# Mutations in a minibinder against archaeal elongation factor 1-beta

The target was elongation factor 1-beta from Archaea.

Target sequence: MGKVAAVYNMVPESPEINPEDIVKAIPSVLPDGVGVNNVVIKPFAFGLKIIEVTCIMDDAAGIIEKLEEALRSIPNVQSVENTMVTLI

Starting binder sequence: SSEPLTPEERKENRKKVRKIERRLKKKVREITGDPQYDLLVSALAALVGEPAVKPGELGDELERLIREAFKEHEKIRDLVLREMKEFFKENQ

Modelled complex:
Amino acid sequence: MGKVAAVYNMVPESPEINPEDIVKAIPSVLPDGVGVNNVVIKPFAFGLKIIEVTCIMDDAAGIIEKLEEALRSIPNVQSVENTMVTLI
Amino acid sequence: SSEPLTPEERKENRKKVRKIERRLKKKVREITGDPQYDLLVSALAALVGEPAVKPGELGDELERLIREAFKEHEKIRDLVLREMKEFFKENQ
């Protein structure tokens, strides 16, 4: 029925962390029914790169927070912030 | 830092970094009323967390980076500078 796209920004724990290692771990922590639409590694601030993940899922109660917690569980992640939710 | 941290020292340092991250986010949100600077605070925390905690003064380069990153909001810039100076002082 309703599908949503949610954008999350992930900050590595230090500039020495290879952001690709975090990206590789994303599929293993996704809740059932959540797919990755796009991943971008981009410069942000202080010489750090951040990881922008766009996920597609059915609009279900608590799914945005559940996915946020799952992404935050990946090793070497300083923070995860949901920055956009869009009905599609 | 001139010497690598041991695994135990790294773990303790990560705890200090997460503590300052939470404190900064809280204080910044008290000024802005929203989480708009949360990501930038997290990036700053990541920057200062590796390598080790430094001697008791905020370095000139880090001060410059903070002033540039928070240039659009003087009150937040000054708060962040004050908190980071205290952080380095406490963790020498």
């Amino acid at each position: 029925m309703g599908k949503v796209a949610a954008v999350y920004n992930m900050v590595p724990e230090s500039p020495e962390i290879n952001p690709e290692d975090i990206v590789k771990a994303i599929p293993s922590v996704l809740p059932d029914g959540v797919g990755v639409n796009n991943v971008v590694i981009k410069p942000f601030a202080f010489g750090l790169k951040i990881i922008e993940v766009t996920c597609i899922m059915d609009d279900a109660a608590g799914i945005i927070e559940k996915l946020e917690e799952a992404l935050r569980s990946i090793p070497n992640v300083q923070s995860v912030e949901n920055t956009m939710v869009t009905l599609i | 830092s001139s010497e690598p941290l041991t695994p135990e020292e790294r773990k303790e340092n990560r705890k200090k970094v997460r503590k300052i991250e939470r404190r900064l986010k809280k204080k910044v949100r008290e000024i802005t009323g929203d989480p708009q600077y949360d990501l930038l605070v997290s990036a700053l925390a990541a920057l200062v967390g590796e390598p080790a905690v430094k001697p008791g003064e905020l370095g000139d380069e880090l001060e410059r980076l903070i002033r540039e990153a928070f240039k659009e909001h003087e009150k937040i810039r000054d708060l962040v500078l004050r908190e980071m100076k205290e952080f380095f002082k406490e963790n020498q």

Every structure and outcome described here was predicted by computation, and none was measured.

1. L39S/A43V/L47Y scored far below the starting design, which remained the parent. On binder helix 2, Leu39 had packed against target Asn9, Phe44 and Glu81, Ala43 against Phe44 and Phe46, and Leu47 against Phe46. The variant could not be placed reliably on the target, and no single mutation could be blamed.

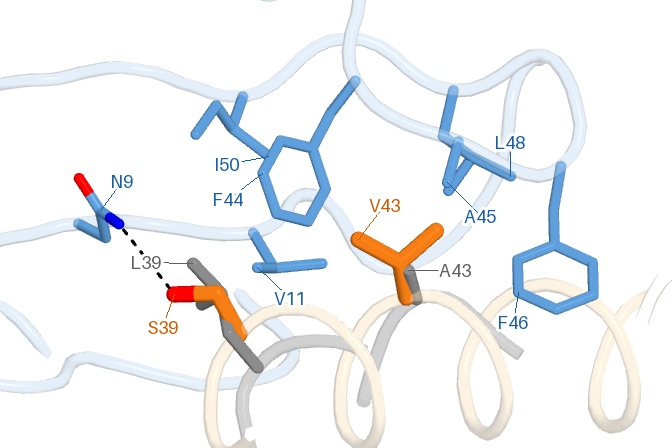
A43V and L39S near target Asn9, Phe44 and Phe46, with old side chains gray, new ones orange and target residues blue. Throughout, dashed lines are the polar contacts of just the one model drawn; the text follows the consensus of the predictions, so the two can differ.

2. L39A scored far below the parent. Alanine kept the contact with target Phe44 but no longer reached Asn9 or Glu81, suggesting that this stretch of the target's strands needed more bulk than a methyl group supplied.

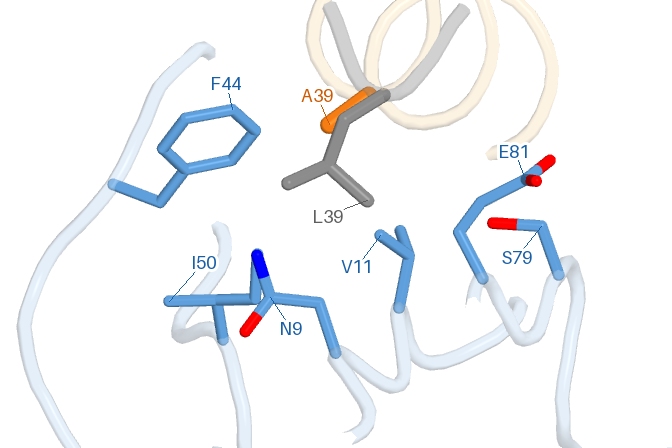
L39A beside target Asn9, Phe44 and Glu81.

3. L47Y scored above the parent and was carried forward. Like leucine, tyrosine lay against target Phe46, where pairing two aromatic rings may have improved the fit. Binder Leu40 and Ala43 lost contact with Phe46 while Ile66 gained it. Binder Leu39 also reached target Ile50, and binder Glu50 formed a hydrogen bond to Ser14.

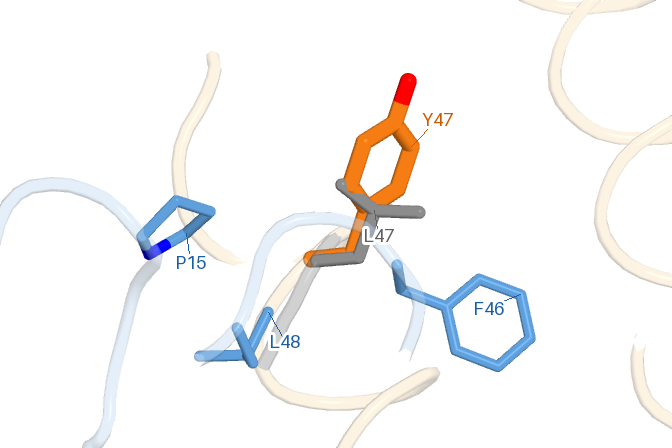
L47Y beside target Pro15, Phe46 and Leu48.

4. P35Y scored about level with the parent and was not kept. The proline, early in helix 2, had only grazed target Glu81, and the larger tyrosine found no lasting partner.

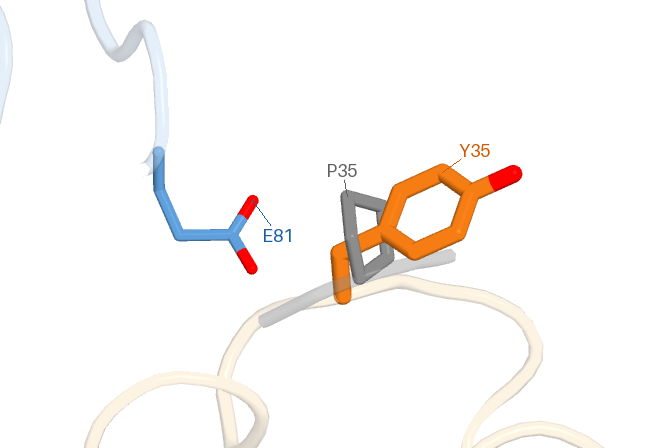
P35Y near target Glu81.

5. With L39N, the design scored far below the parent. Asparagine still met target Asn9, Phe44 and Ile50 but lost Glu81, and a new contact between binder Glu50 and target Pro15 did not compensate. Although close to leucine in size, the polar amide probably suited the nonpolar Phe44 and Ile50 poorly.

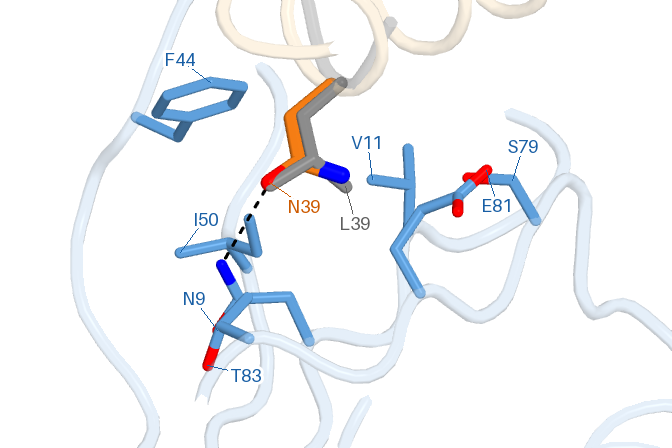
L39N among target Asn9, Phe44, Ile50 and Glu81.

6. R18W, in helix 1, scored below the parent. Arginine had formed a salt bridge with target Glu13, donated hydrogen bonds to the backbone of Val77 and Gln78, and rested on Gln78. Tryptophan made no persistent contact, and binder Glu21 stopped packing against Gln78. The rigid ring apparently could not replace these polar links.

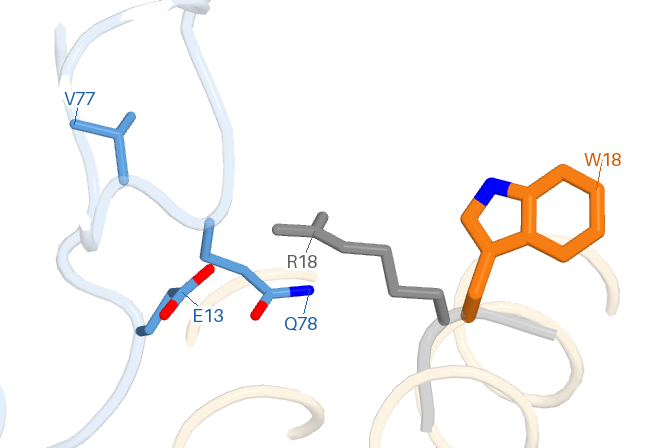
R18W near target Glu13, Val77 and Gln78.

7. R14N/K25A/L62F scored far below the parent. In helix 1, Arg14 had formed a salt bridge with target Glu13 and Lys25 had brushed Ser79, while Leu62 in helix 3 had lightly touched Phe46. No dependable complex was predicted, and the loss of two positive charges could not be separated from the added bulk at position 62.

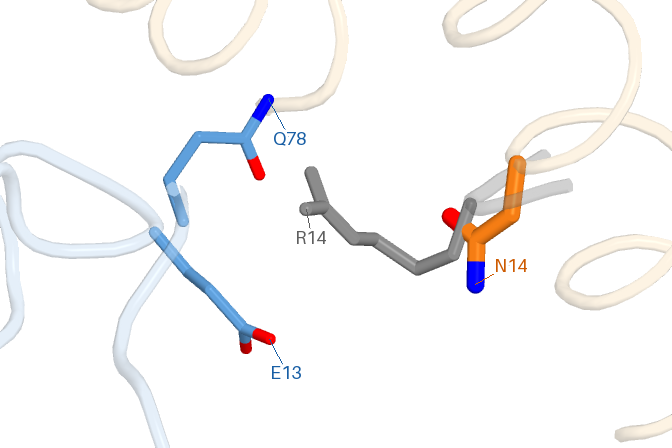
R14N near target Glu13 and Gln78.

8. The helix 2 combination A43K/A45S/E50H scored far below the parent. Binder Ala43 had sat against target Phe44 and Leu48, binder Ala45 had skimmed Gln78, and Glu50 had hydrogen-bonded to Ser14. A long, charged lysine in a nonpolar site was a plausible cause, but the mutations came together and the variant's placement was uncertain.

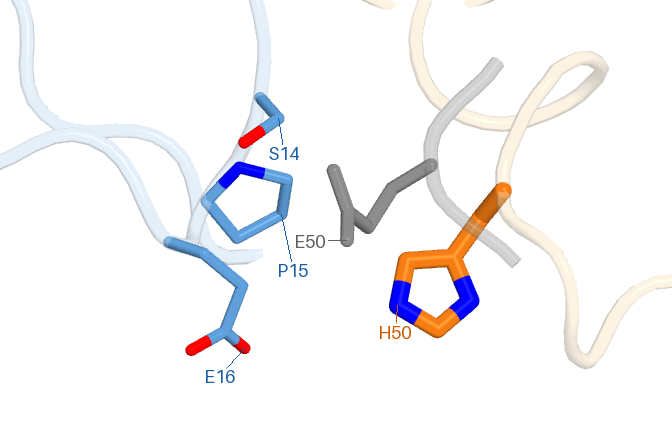
E50H, with the variant laid onto the earlier design's pose, near target Ser14, Pro15 and Glu16.

9. E21R scored far below the parent. Glutamate in helix 1 had both hydrogen-bonded to target Gln78 and packed against it, whereas arginine hardly reached it. Binder Arg18 also lost its salt bridge to Glu13 and its backbone bonds to Val77 and Gln78, perhaps repelled by a new positive charge one turn away. Added contacts from binder Ser42 to Gln78 and Ala43 to Phe46 did not offset this.

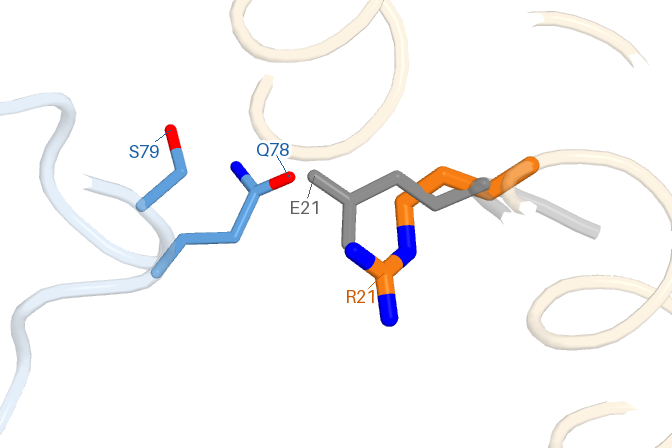
E21R beside target Gln78 and Ser79.

10. L65Q, in helix 3, scored above the parent and was retained. Glutamine packed against target Phe46 as leucine had, so the direct contact did not explain the gain. Elsewhere, binder Arg29 formed a salt bridge with Glu81, Pro35 met Thr83, and Phe70 reached Phe46, while Arg14 lost its salt bridge and Arg18 its backbone bonds. The binder may have settled differently on the target.

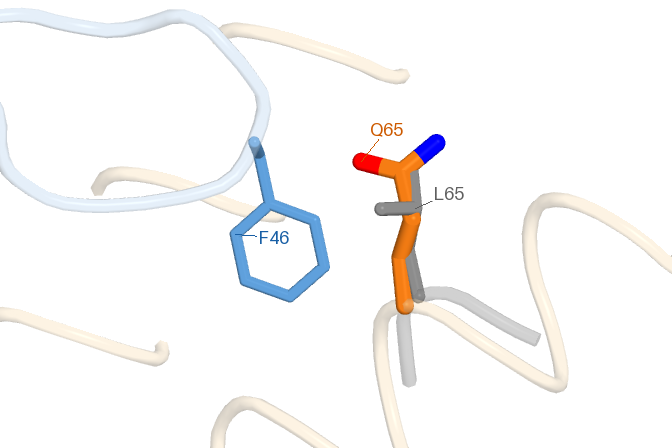
L65Q beside target Phe46.

11. E50S scored about the same as the parent and was set aside. Glutamate had skirted the target loop at Ser14, Pro15 and Glu16, while serine rested on Pro15. Binder Arg14 and Arg18 regained links to Glu13 and Val77, but the contacts gained in round 10 disappeared, possibly an even exchange.

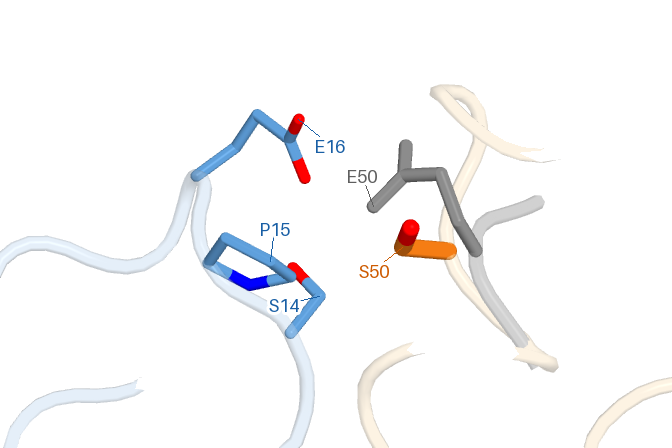
E50S beside target Ser14, Pro15 and Glu16.

12. N13W/E50S/P51G scored above the parent, and all three mutations were carried forward. Binder Ser50 now packed against target Ser14. Neither position 13 in helix 1 nor position 51 in the loop after helix 2 held a stable target contact before or after. Since E50S alone had been neutral, the gain probably involved one or both of the others, in a way the contacts did not reveal.

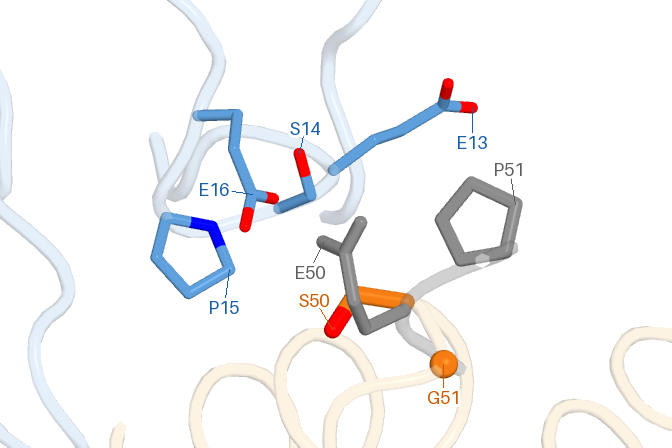
E50S and P51G near target Glu13, Ser14, Pro15 and Glu16.

13. A46H scored far below the parent. Alanine in helix 2 had fitted against target Glu13, Leu48 and Gln78. Histidine hydrogen-bonded to the Glu13 backbone and touched Ser14, Pro15 and Leu48, but binder Arg18, Glu21 and Lys25 lost their polar links to Glu13, Gln78 and Ser79, respectively. The ring may have levered helix 1 away.

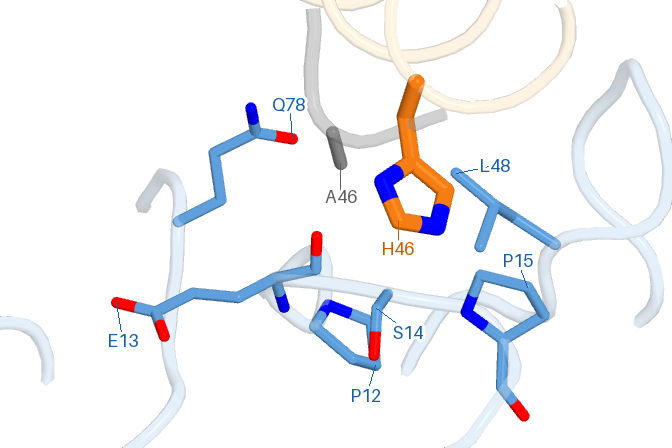
A46H among target Glu13, Ser14, Pro15, Leu48 and Gln78.

14. The L39Y variant scored far below the parent. Tyrosine kept all of leucine's partners and added a hydrogen bond to target Asn9 and packing against Thr83. However, binder Lys25 lost Ser79 and Pro35 lost Thr83. Taken with the alanine and asparagine results, this suggested a site selective for both size and nonpolar character.

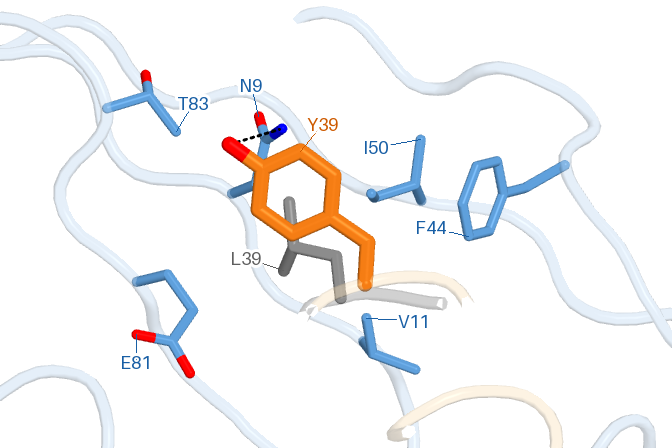
L39Y among target Asn9, Phe44, Ile50, Glu81 and Thr83.

15. A43L scored far below the parent. Leucine added target Val11, Phe46 and Ile50 to alanine's partners, Phe44 and Leu48. Meanwhile, binder Lys25 lost its bond to Ser79, and Arg29 and Leu39 parted from Glu81. The extra bulk probably kept the helices from seating closely.

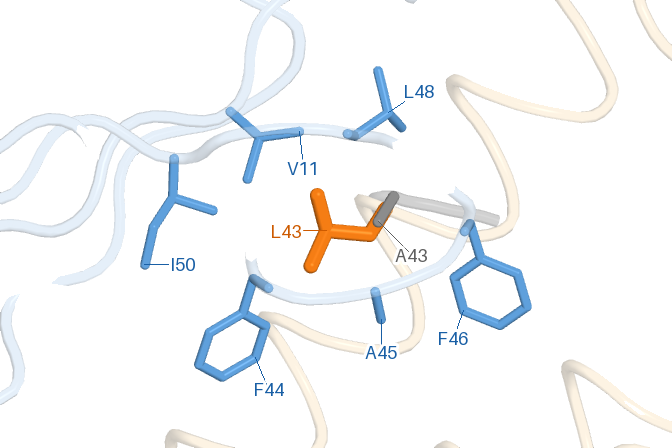
A43L among target Val11, Phe44, Phe46, Leu48 and Ile50.

16. R18N scored roughly level with the parent, so arginine stayed. A hydrogen bond from asparagine to target Gln78 replaced arginine's Glu13 salt bridge and Gln78 backbone bond. Set beside R18W, this implied that a polar link to Gln78 mattered more than the charge.

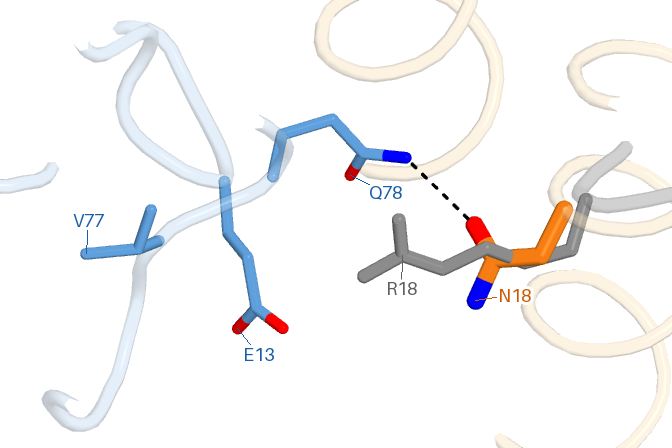
R18N near target Glu13, Val77 and Gln78.

17. With A45L, the design scored much like the parent, and the mutation was not adopted. Both side chains only brushed target Gln78, suggesting spare room at this helix 2 position. Binder Ala43 gained a contact with target Ala45, while binder Lys25 lost its bond to Ser79.

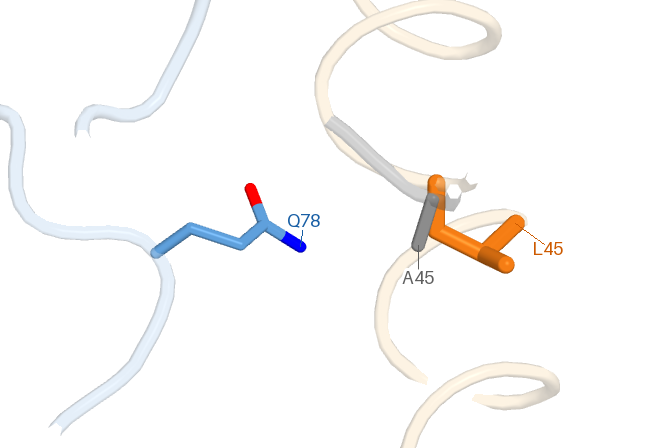
A45L near target Gln78.

The best design came from round 12. It carried N13W/L47Y/E50S/P51G/L65Q, scored far above the start and had a confidently predicted interface.

Final binder sequence: SSEPLTPEERKEWRKKVRKIERRLKKKVREITGDPQYDLLVSALAAYVGSGAVKPGELGDELERQIREAFKEHEKIRDLVLREMKEFFKENQ

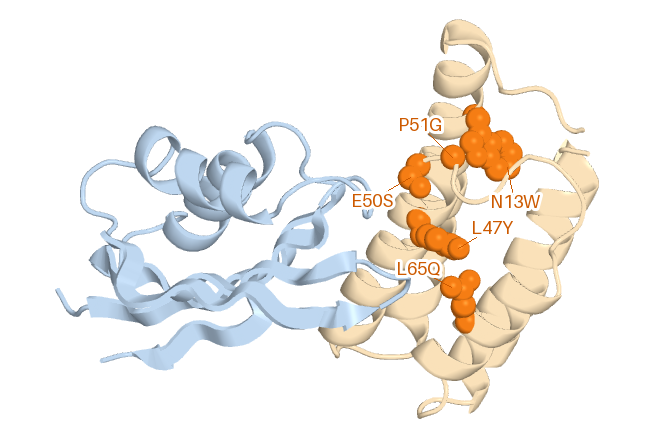
The final complex, with the target pale blue, the binder pale orange and side chains that differ from the start as orange spheres.

The predictions favored a helix seated closely on the target's strands. Binder position 39 called for a medium-sized nonpolar side chain against target Asn9, Phe44, Ile50 and Glu81, with leucine the best tried. Positions 43 and 46 did best as alanine. Around target Phe46, the predictions preferred tyrosine at binder position 47 and glutamine at 65, alongside nonpolar Leu44, Ile66, Ala69 and Phe70.

They also favored a polar border, with binder Glu21 and a hydrogen-bonding residue at 18 addressing target Gln78. In the best model, binder Lys25 and Ser42 bonded to Ser79, and Lys25 and Arg29 paired with Glu81. Binder positions 35, 45 and 50 each tolerated a substitution. The changes to avoid were a small, polar or aromatic residue at 39, tryptophan at 18, arginine at 21 and added bulk at 43 or 46, where new local contacts came with the loss of polar links elsewhere.